# Reshaping a nanobody against a MerR family regulator

A phenylalanine sits on a helix of the MerR family transcriptional regulator from a Calditrichota bacterium, with a leucine one turn away. Together with a nearby methionine, they form an oily patch flanked by polar side chains. This is the site our nanobody is designed against. Every structure and binding effect described here is computed, not measured.

Target: MVETSSQSGGIQKPKKKLYYSLKQTAVMLEMTPDDIKRWETHFPEIKPVRNRADNRYYTEKDVFLLLFIKDLLNEQKLSFEDARIAIDKYREELVEKENLRLKQTLAEIRMEIDEMLTVLNEPL

Starting nanobody: EVQLQASGGGLVQPGGSLRLSCAASGIRSGSNIMSWYRQAPGKQREVVATISPRGSTYYQDSVEGRFTISRDMAKNTVYLQMNSLKPEDTAVYFCNALIIRRGLGTYWGQGTQVTVSS

Co-folded model of the target and the binder:
């Protein structure tokens, strides 16, 4: 995975992209293509790429989200509505966890700055 | 940690057969999706075959009828039986696992070279 490749207008497109056809994705999820398409209406975060013939191609992110949804619906027996809520809650928790990590980092930096300021403000 | 060890590649004449194996460790059998991919020189990596936890299979059109993906759940090993090999099948073959756990993951094995040459 190459995070910084978008800085240049150069020839390199360093993204390692695997696309999954609808047919392959259906086998992976053990679902019909029509059921996968139905899930897309309930979970708009799933946005397959379409080619000129309107064939669907799923990214790795899409497949992981579909597999997560499958667990919610099939193993945890949630309704579509409850699965929607669970996905939203999970995403909110990830944001909160990242914000907490950011706050902790800023607090550490602040303590370093305060220590330096204490040294600079020592009486002459 | 998850490890995938692919083996079974080699040099074979057109019309010949090979069986690739991918032994998995660090993951439980039955909850992962296993695939074989291949990459020929100068080409993009492409799917060859996929097997679901319950044994449903997918094959690329060019290999369907010649290749068979299968799984030994007790050994946590996936196989690719390749029959009627053609020069066009020459590539490095990689096994892949998609695992549904907290933090969802995809894992790749080392490649094994398959060369079909007359």
């Amino acid at each position: 995975m190459v995070e910084t490749s978008s800085q240049s207008g150069g020839i390199q497109k360093p993204k390692k992209k695997l696309y999954y056809s609808l047919k392959q994705t259906a086998v992976m999820l053990e679902m019909t293509p029509d059921d996968i398409k139905r899930w897309e209406t309930h979970f708009p975060e799933i946005k397959p790429v379409r080619n000129r013939a309107d064939n669907r191609y799923y990214t790795e992110k899409d497949v992981f989200l579909l597999l997560f949804i499958k667990d919610l619906l099939n193993e945890q027996k949630l309704s579509f509505e409850d699965a929607r809520i669970a996905i939203d809650k999970y995403r909110e928790e990830l944001v909160e966890k990242e914000n907490l990590r950011l706050k902790q980092t800023l607090a550490e930096i602040r303590m370093e700055i305060d220590e330096m300021l204490t040294v600079l403000n020592e009486p002459l | 940690e998850v490890q995938l060890q692919a083996s079974g590649g080699g040099l074979v004449q057109p019309g010949g057969s090979l069986r690739l194996s991918c032994a998995a460790s660090g993951i439980r059998s039955g909850s992962n999706i296993m695939s074989w991919y291949r990459q020929a020189p100068g080409k993009q990596r492409e799917v060859v075959a996929t097997i679901s936890p319950r044994g449903s299979t997918y094959y690329q059109d060019s290999v369907e009828g010649r290749f068979t993906i299968s799984r030994d759940m007790a050994k946590n090993t996936v196989y690719l039986q390749m029959n009627s090999l053609k020069p066009e099948d020459t590539a490095v073959y990689f096994c892949n696992a998609l695992i549904i756990r907290r933090g969802l993951g995809t894992y790749w094995g080392q490649g094994t070279q398959v060369t079909v040459s007359s």

Residues are numbered sequentially along each chain, not by an antibody scheme. In the starting model, the nanobody's CDR3 loop lies against the target's Phe64 and Leu67, and CDR1 touches Met28. CDR2 runs past Gln24, Val27 and Glu30, while the framework meets Leu18 and Gln24.

All mutations are in the nanobody, and the residues they contact belong to the target. Each mutant is built on and compared with the working design, the best sequence so far.

## 1. Thr50→Asn + Tyr58→Asn + Leu98→Tyr

In CDR2, Thr50 hydrogen-bonds to Gln24, and Tyr58 lies across Lys23, Gln24 and Val27. In CDR3, Leu98 rests on Phe64. Predicted binding is sharply reduced, and no reliable complex emerges. Losing a broad ring, reshaping a hydrogen-bond partner or crowding Phe64 could each be responsible.

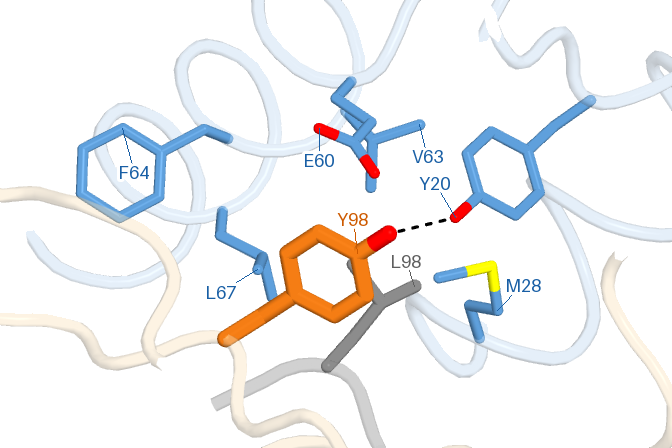
Leu98→Tyr near Met28, Phe64 and Leu67, with the old side chain gray, the new one orange and the target's residues blue. These views use one predicted model apiece and draw its polar contacts as dashes; some don't hold up in repeat predictions, and the text doesn't count them.

## 2. Ile33→Val + Pro53→Ile + Arg54→Tyr + Gly105→Arg

Ile33 of CDR1 touches Met28 and Leu67. In CDR2, Pro53 grazes Glu30, while Arg54 holds it through packing, a salt bridge and a backbone hydrogen bond. Gly105 of CDR3 brushes Phe64.

The set is predicted to be very harmful. Val33 reaches only Met28, Tyr54 merely packs on Glu30, and Ile53 and Arg105 find no lasting partner. The nanobody shifts, gaining a few contacts but pulling Leu98 off Phe64. The cost cannot be assigned to any one mutation.

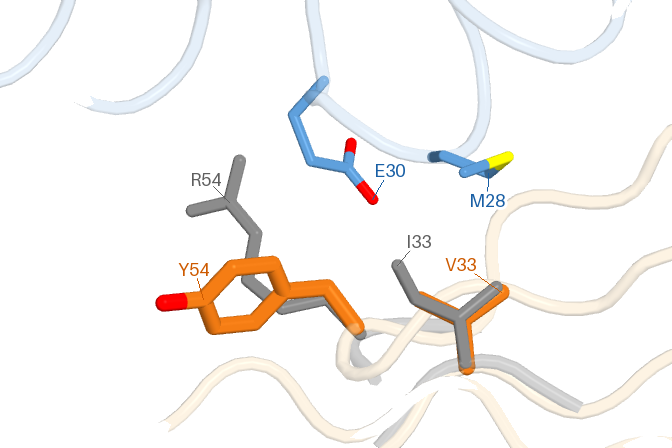
Ile33→Val and Arg54→Tyr with the target's Met28 and Glu30.

## 3. Ser35→Lys + Arg54→Thr + Leu104→Thr

Ser35 of CDR1 sits at the edge of Gln24, Arg54 pairs with Glu30, and Leu104 of CDR3 covers part of Phe64. Predicted binding falls steeply, leaving the nanobody's placement uncertain. A long, charged lysine may not fit at 35, and threonine offers Phe64 less hydrophobic surface, though neither idea is tested alone.

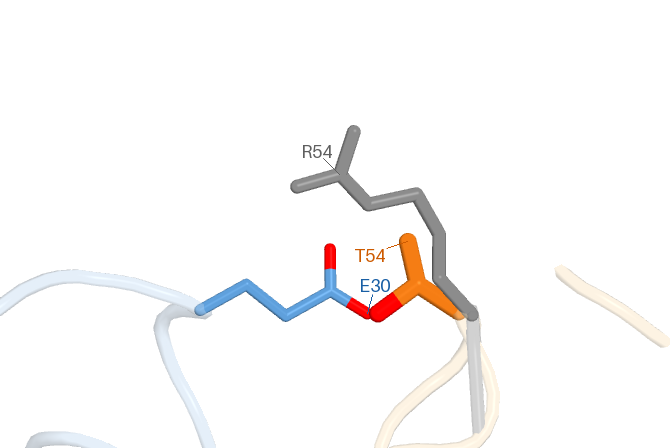
Arg54→Thr beside the target's Glu30.

## 4. Arg54→Gly

This removes the side chain that packs and forms a salt bridge with Glu30. The mutation is predicted to be harmless, though it brings no clear gain and is not kept. Gly54 retains the backbone hydrogen bond to Glu30, while the pose shifts and Ile100 leaves Leu67. The salt bridge appears dispensable, perhaps because water competes well for exposed charges.

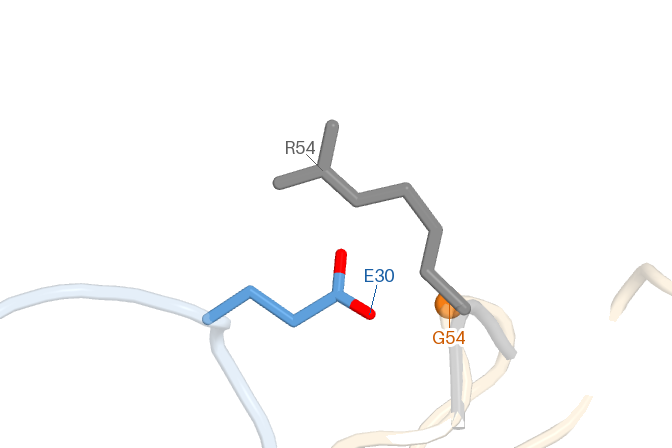
Arg54→Gly beside the target's Glu30.

## 5. Arg54→Leu + Ser56→Asp + Tyr58→Arg

All three lie in CDR2: Arg54 on Glu30, Ser56 just reaching Val27, and Tyr58 over Lys23, Gln24 and Val27. Predicted binding is greatly reduced, with no dependable pose. Since Arg54's side chain can be spared, suspicion leans toward the other two. Asp56 would put negative charge near Glu30, and Arg58 positive charge near Lys23.

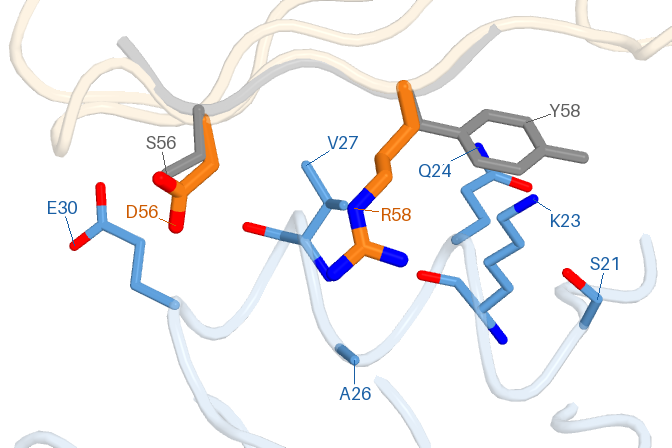
Tyr58→Arg and Ser56→Asp near Lys23, Gln24, Val27 and Glu30.

## 6. Thr50→His

Thr50 makes its hydrogen bond to Gln24 with a compact side chain. Histidine is predicted to be severely harmful, and the model no longer settles on a complex. Histidine can form hydrogen bonds too, but its ring probably cannot match threonine's geometry in the space available.

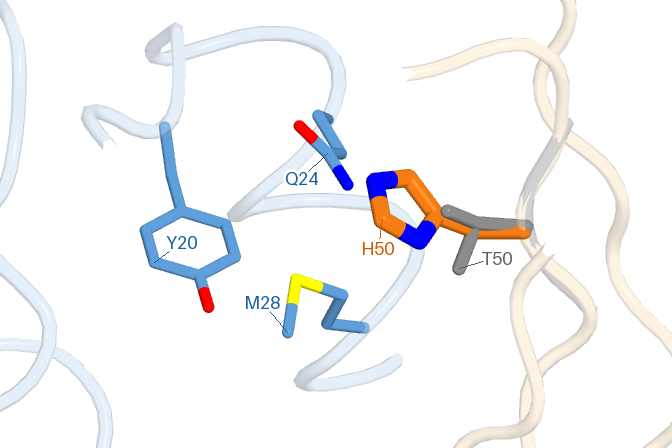
Thr50→His near Tyr20, Gln24 and Met28.

## 7. Tyr58→Gly + Leu98→Pro + Leu104→Tyr

Tyr58 covers the helix carrying Gln24, and both leucines press on Phe64. Predicted binding drops heavily, and there is no trustworthy pose to inspect. Both main contact patches are disturbed at once: glycine strips away the ring, proline may distort the base of CDR3, and tyrosine adds bulk at 104.

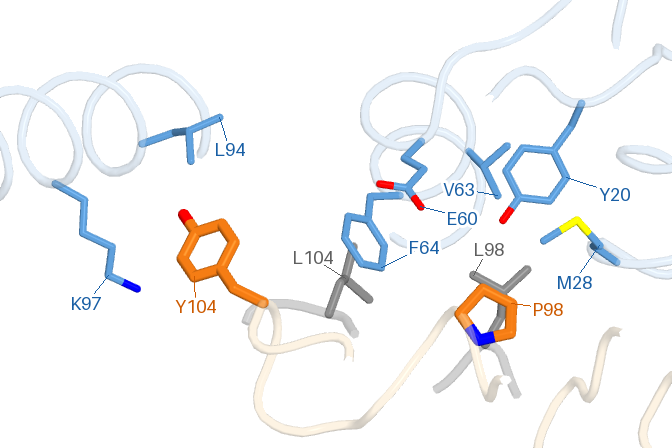
Leu98→Pro and Leu104→Tyr near Met28, Phe64 and Leu94.

## 8. Gly103→Pro

Gly103, in the middle of CDR3, has no persistent contact with the target. Predicted binding is improved, and this mutant becomes the working design.

Pro103 makes no steady contact either. The pose shifts and Thr106 stops packing on Glu60, so the contacts do not explain the gain. One possibility is that proline, which restricts the backbone, holds the loop in a useful shape.

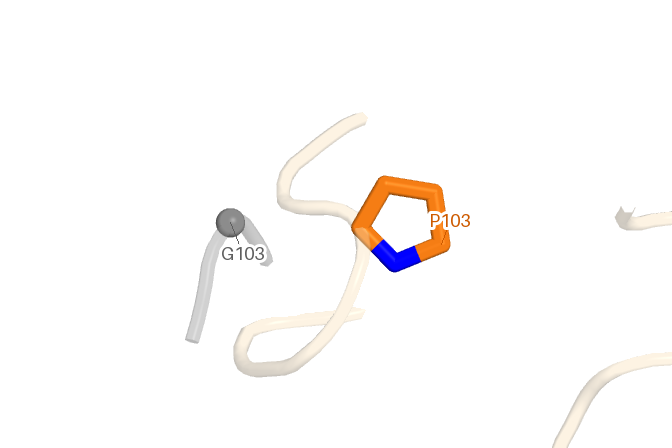
Gly103→Pro, with no target residue close enough to be drawn.

## 9. Ile33→Tyr

Ile33 fits against the hydrophobic pair Met28 and Leu67. Tyrosine here is predicted to be strongly harmful, and no convincing docking remains. The likely problem is size: a long, rigid ring may not fit where a compact aliphatic side chain does.

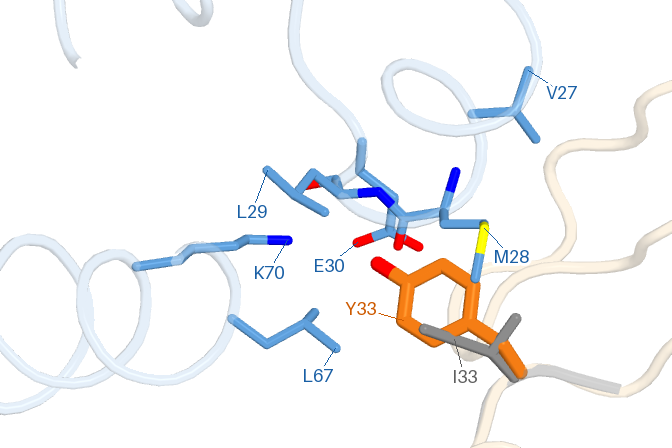
Ile33→Tyr near Val27, Met28 and Leu67.

## 10. Ser35→Gly

Ser35 makes only glancing contact with Gln24. Without its side chain, predicted binding is much reduced. Gly35 has no steady partner and the pose moves. Thr50 loses its hydrogen bond to Gln24 and packs on Met28 instead, while Thr106 returns to Glu60. Serine may help arrange the residues around Gln24, mattering more than its own light contact suggests.

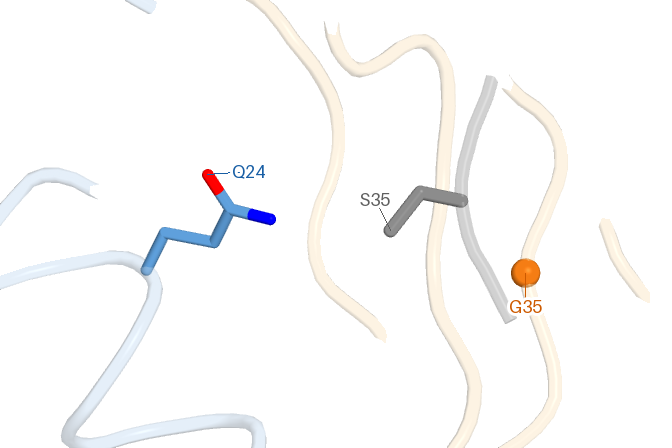
Ser35→Gly beside the target's Gln24.

## 11. Tyr58→Gln

This time Tyr58, spanning Lys23, Gln24 and Val27, is changed alone. The swap is predicted to be highly harmful, and the complex becomes uncertain. Glutamine keeps some length and polarity but lacks a flat aromatic face. That face is probably what suits this stretch of helix, and its loss may have contributed in mutants 1, 5 and 7.

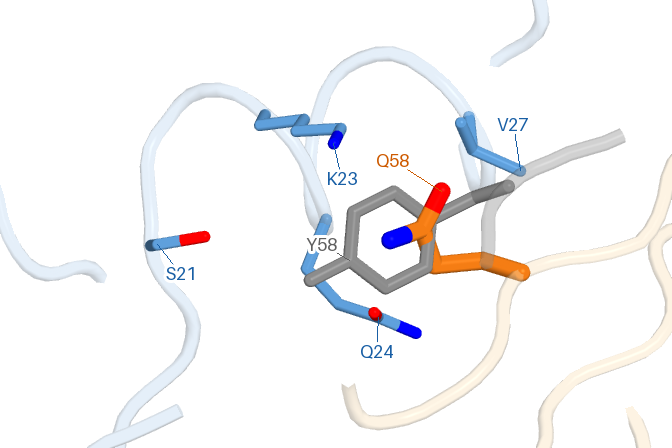
Tyr58→Gln near Lys23, Gln24 and Val27.

## 12. Leu98→Gly

In the working design, Leu98 touches both Met28 and Phe64. Glycine brings a large reduction in predicted binding, with no well-defined pose. Deleting the side chain presumably leaves a hollow against the oily patch and may also loosen CDR3.

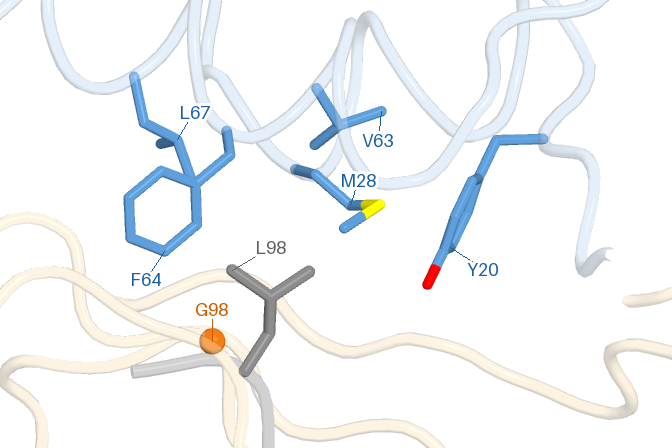
Leu98→Gly near Met28, Phe64 and Leu67.

## 13. Ser52→Asn + Tyr58→Glu + Gly105→Asp

Ser52 of CDR2 packs and hydrogen-bonds with Glu30, Tyr58 lies over Lys23, Gln24 and Val27, and Gly105 skims Phe64. The combination is predicted to be very harmful, yielding no credible complex. Glutamate might pair with Lys23, but it cannot supply the ring's packing. Losing Tyr58 could be enough by itself, so little is learned about the other two.

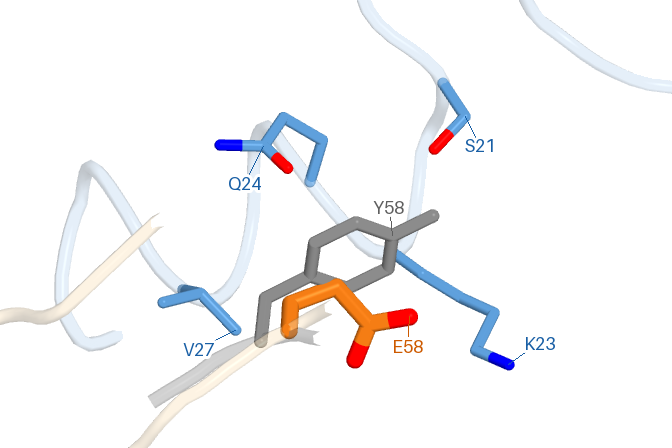
Tyr58→Glu near Lys23, Gln24 and Val27.

## 14. Leu98→Ile + Leu104→Val + Gly105→Asp

These CDR3 positions surround Phe64: both leucines pack on it, Leu98 also reaches Met28, and Gly105 only grazes it. The trio is predicted to be helpful, and all three enter the working design.

Ile98 keeps Phe64 but gives up Met28, Val104 touches Phe64 and Leu67, and Asp105 has no stable contact. As the pose shifts, Thr106 loses a hydrogen bond to Glu60, and the framework gains a hold on a target loop. Arg45 hydrogen-bonds to the backbone of Gln12 and packs on Pro14, while Phe94 meets Gln12. Compact, branched hydrophobic side chains may let the nanobody seat better, although no single mutation can claim the gain.

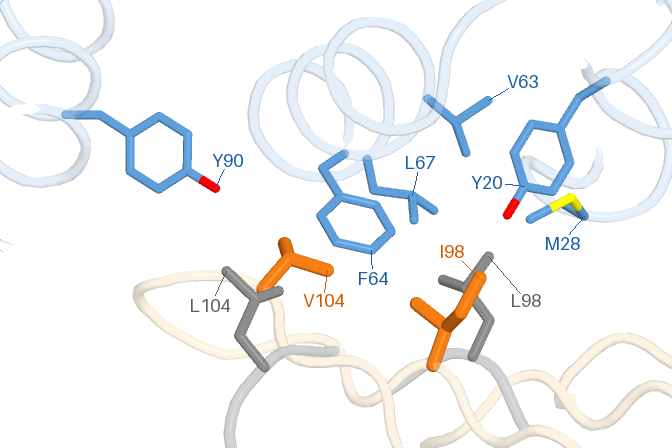
Leu104→Val and Leu98→Ile near Met28, Phe64 and Leu67.

## 15. Arg54→Gly + Tyr58→Asn + Ile100→Tyr

Arg54 engages Glu30, Tyr58 covers Lys23, Gln24 and Val27, and Ile100 of CDR3 leans on Leu67. Predicted binding is drastically reduced, and the nanobody cannot be placed reliably. Arg54→Gly was tolerated earlier, so the missing ring at 58 is the stronger suspect. Extra bulk at 100 could add to the damage.

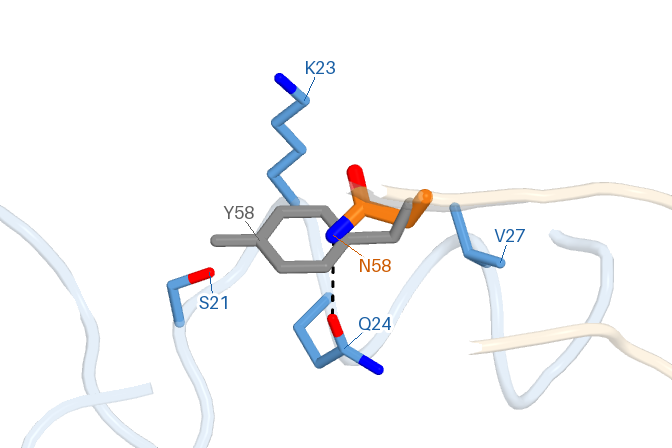
Tyr58→Asn near Lys23, Gln24 and Val27.

## 16. Ile33→Lys + Ser35→Arg + Ser52→Arg + Tyr59→Phe

Ile33 contacts Met28 and Leu67, and Ser52 contacts Val27 and Glu30. Ser35 lightly touches Gln24, as Tyr59 of CDR2 does Lys23. Together the mutations are predicted to be severely harmful, with no clear binding arrangement. Three long, positively charged side chains probably crowd the interface, and Lys33 would bring charge to a hydrophobic surface.

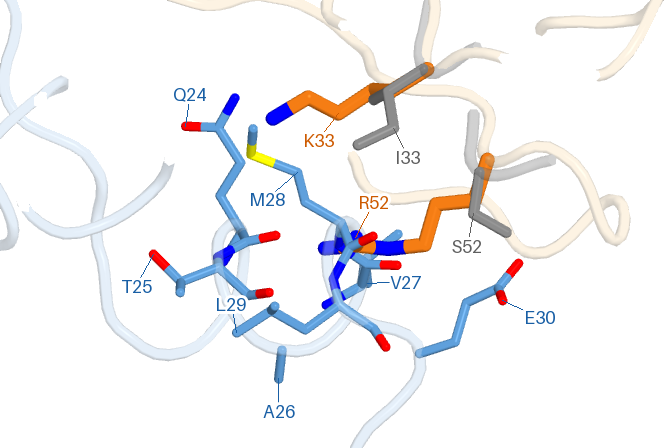
Ser52→Arg and Ile33→Lys near Val27, Met28 and Glu30.

## 17. Ile33→Val + Ser56→Arg + Arg101→Gly + Thr106→Asn

Ile33 rests on Met28 and Leu67, and Ser56 barely reaches Val27. In CDR3, Arg101 has no regular partner and Thr106 packs on Phe64. Predicted binding is improved, and all four are carried forward.

Arg56 packs along Val27 and Glu30 and hydrogen-bonds to the backbone of Met31. Asn106 stays on Phe64 and adds a hydrogen bond to Glu60. Val33 touches only Met28, and Gly101 brushes Phe68. Elsewhere, Arg54 gains a salt bridge to Glu75, Val104 moves from Leu67 to Phe68, and Arg102 leaves Phe68. The new polar contacts plausibly help, but none is isolated. Ile33→Val also appeared in mutant 2, a reminder that a group's outcome says little about each member.

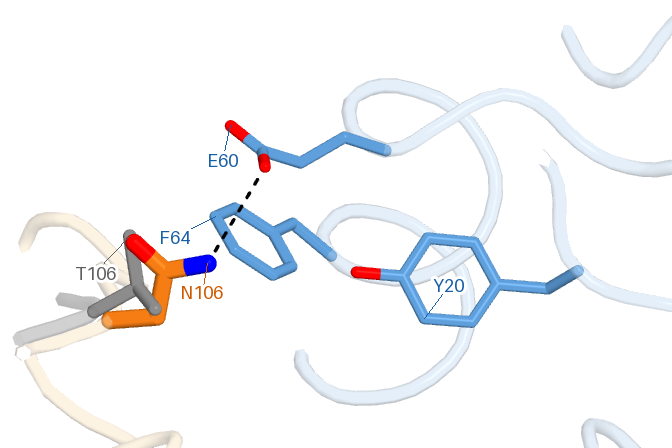
Thr106→Asn near Tyr20, Glu60 and Phe64.

## What this target wants from a binder

The best design is mutant 17, combining the mutations of mutants 8, 14 and 17. Its predicted binding is far better than the starting nanobody's, and its interface is modelled with confidence.

Final nanobody: EVQLQASGGGLVQPGGSLRLSCAASGIRSGSNVMSWYRQAPGKQREVVATISPRGRTYYQDSVEGRFTISRDMAKNTVYLQMNSLKPEDTAVYFCNAIIIGRPVDNYWGQGTQVTVSS

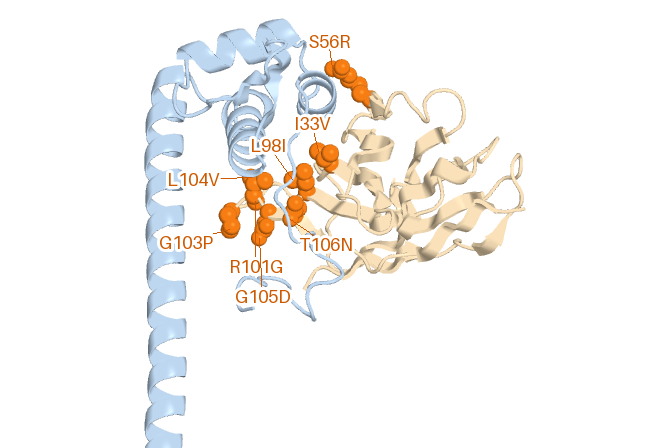
The final complex, with the target pale blue, the nanobody pale orange and the side chains that differ from the start as orange spheres.

Around the target's Gln24, the predictions favor keeping the nanobody's Tyr58 as a broad aromatic cover, Thr50 as a compact hydrogen-bond partner, and the small Ser35. Framework residues Tyr37 and Val47 complete this patch, while Arg45 and Trp108 meet the loop around the target's Pro14.

Against Met28, Phe64, Leu67 and Phe68, they favor modest aliphatic side chains at nanobody positions 33, 98, 100 and 104. Proline is favored at 103, where it ends up against the target's Tyr90 and Leu94.

Polar groups suit the rim. The nanobody's Ser52, Arg56 and the backbone at 54 gather around Glu30, Asn106 meets Glu60, and Arg102 pairs with Glu93. The one salt bridge tested alone, from Arg54 to Glu30, appears optional.

The predictions argue against replacing Tyr58, putting bulky rings at 33 or 50, and cutting 35 or 98 down to glycine. Long, charged side chains at 33, 35 and 52 also look risky, though they were only tried alongside other mutations.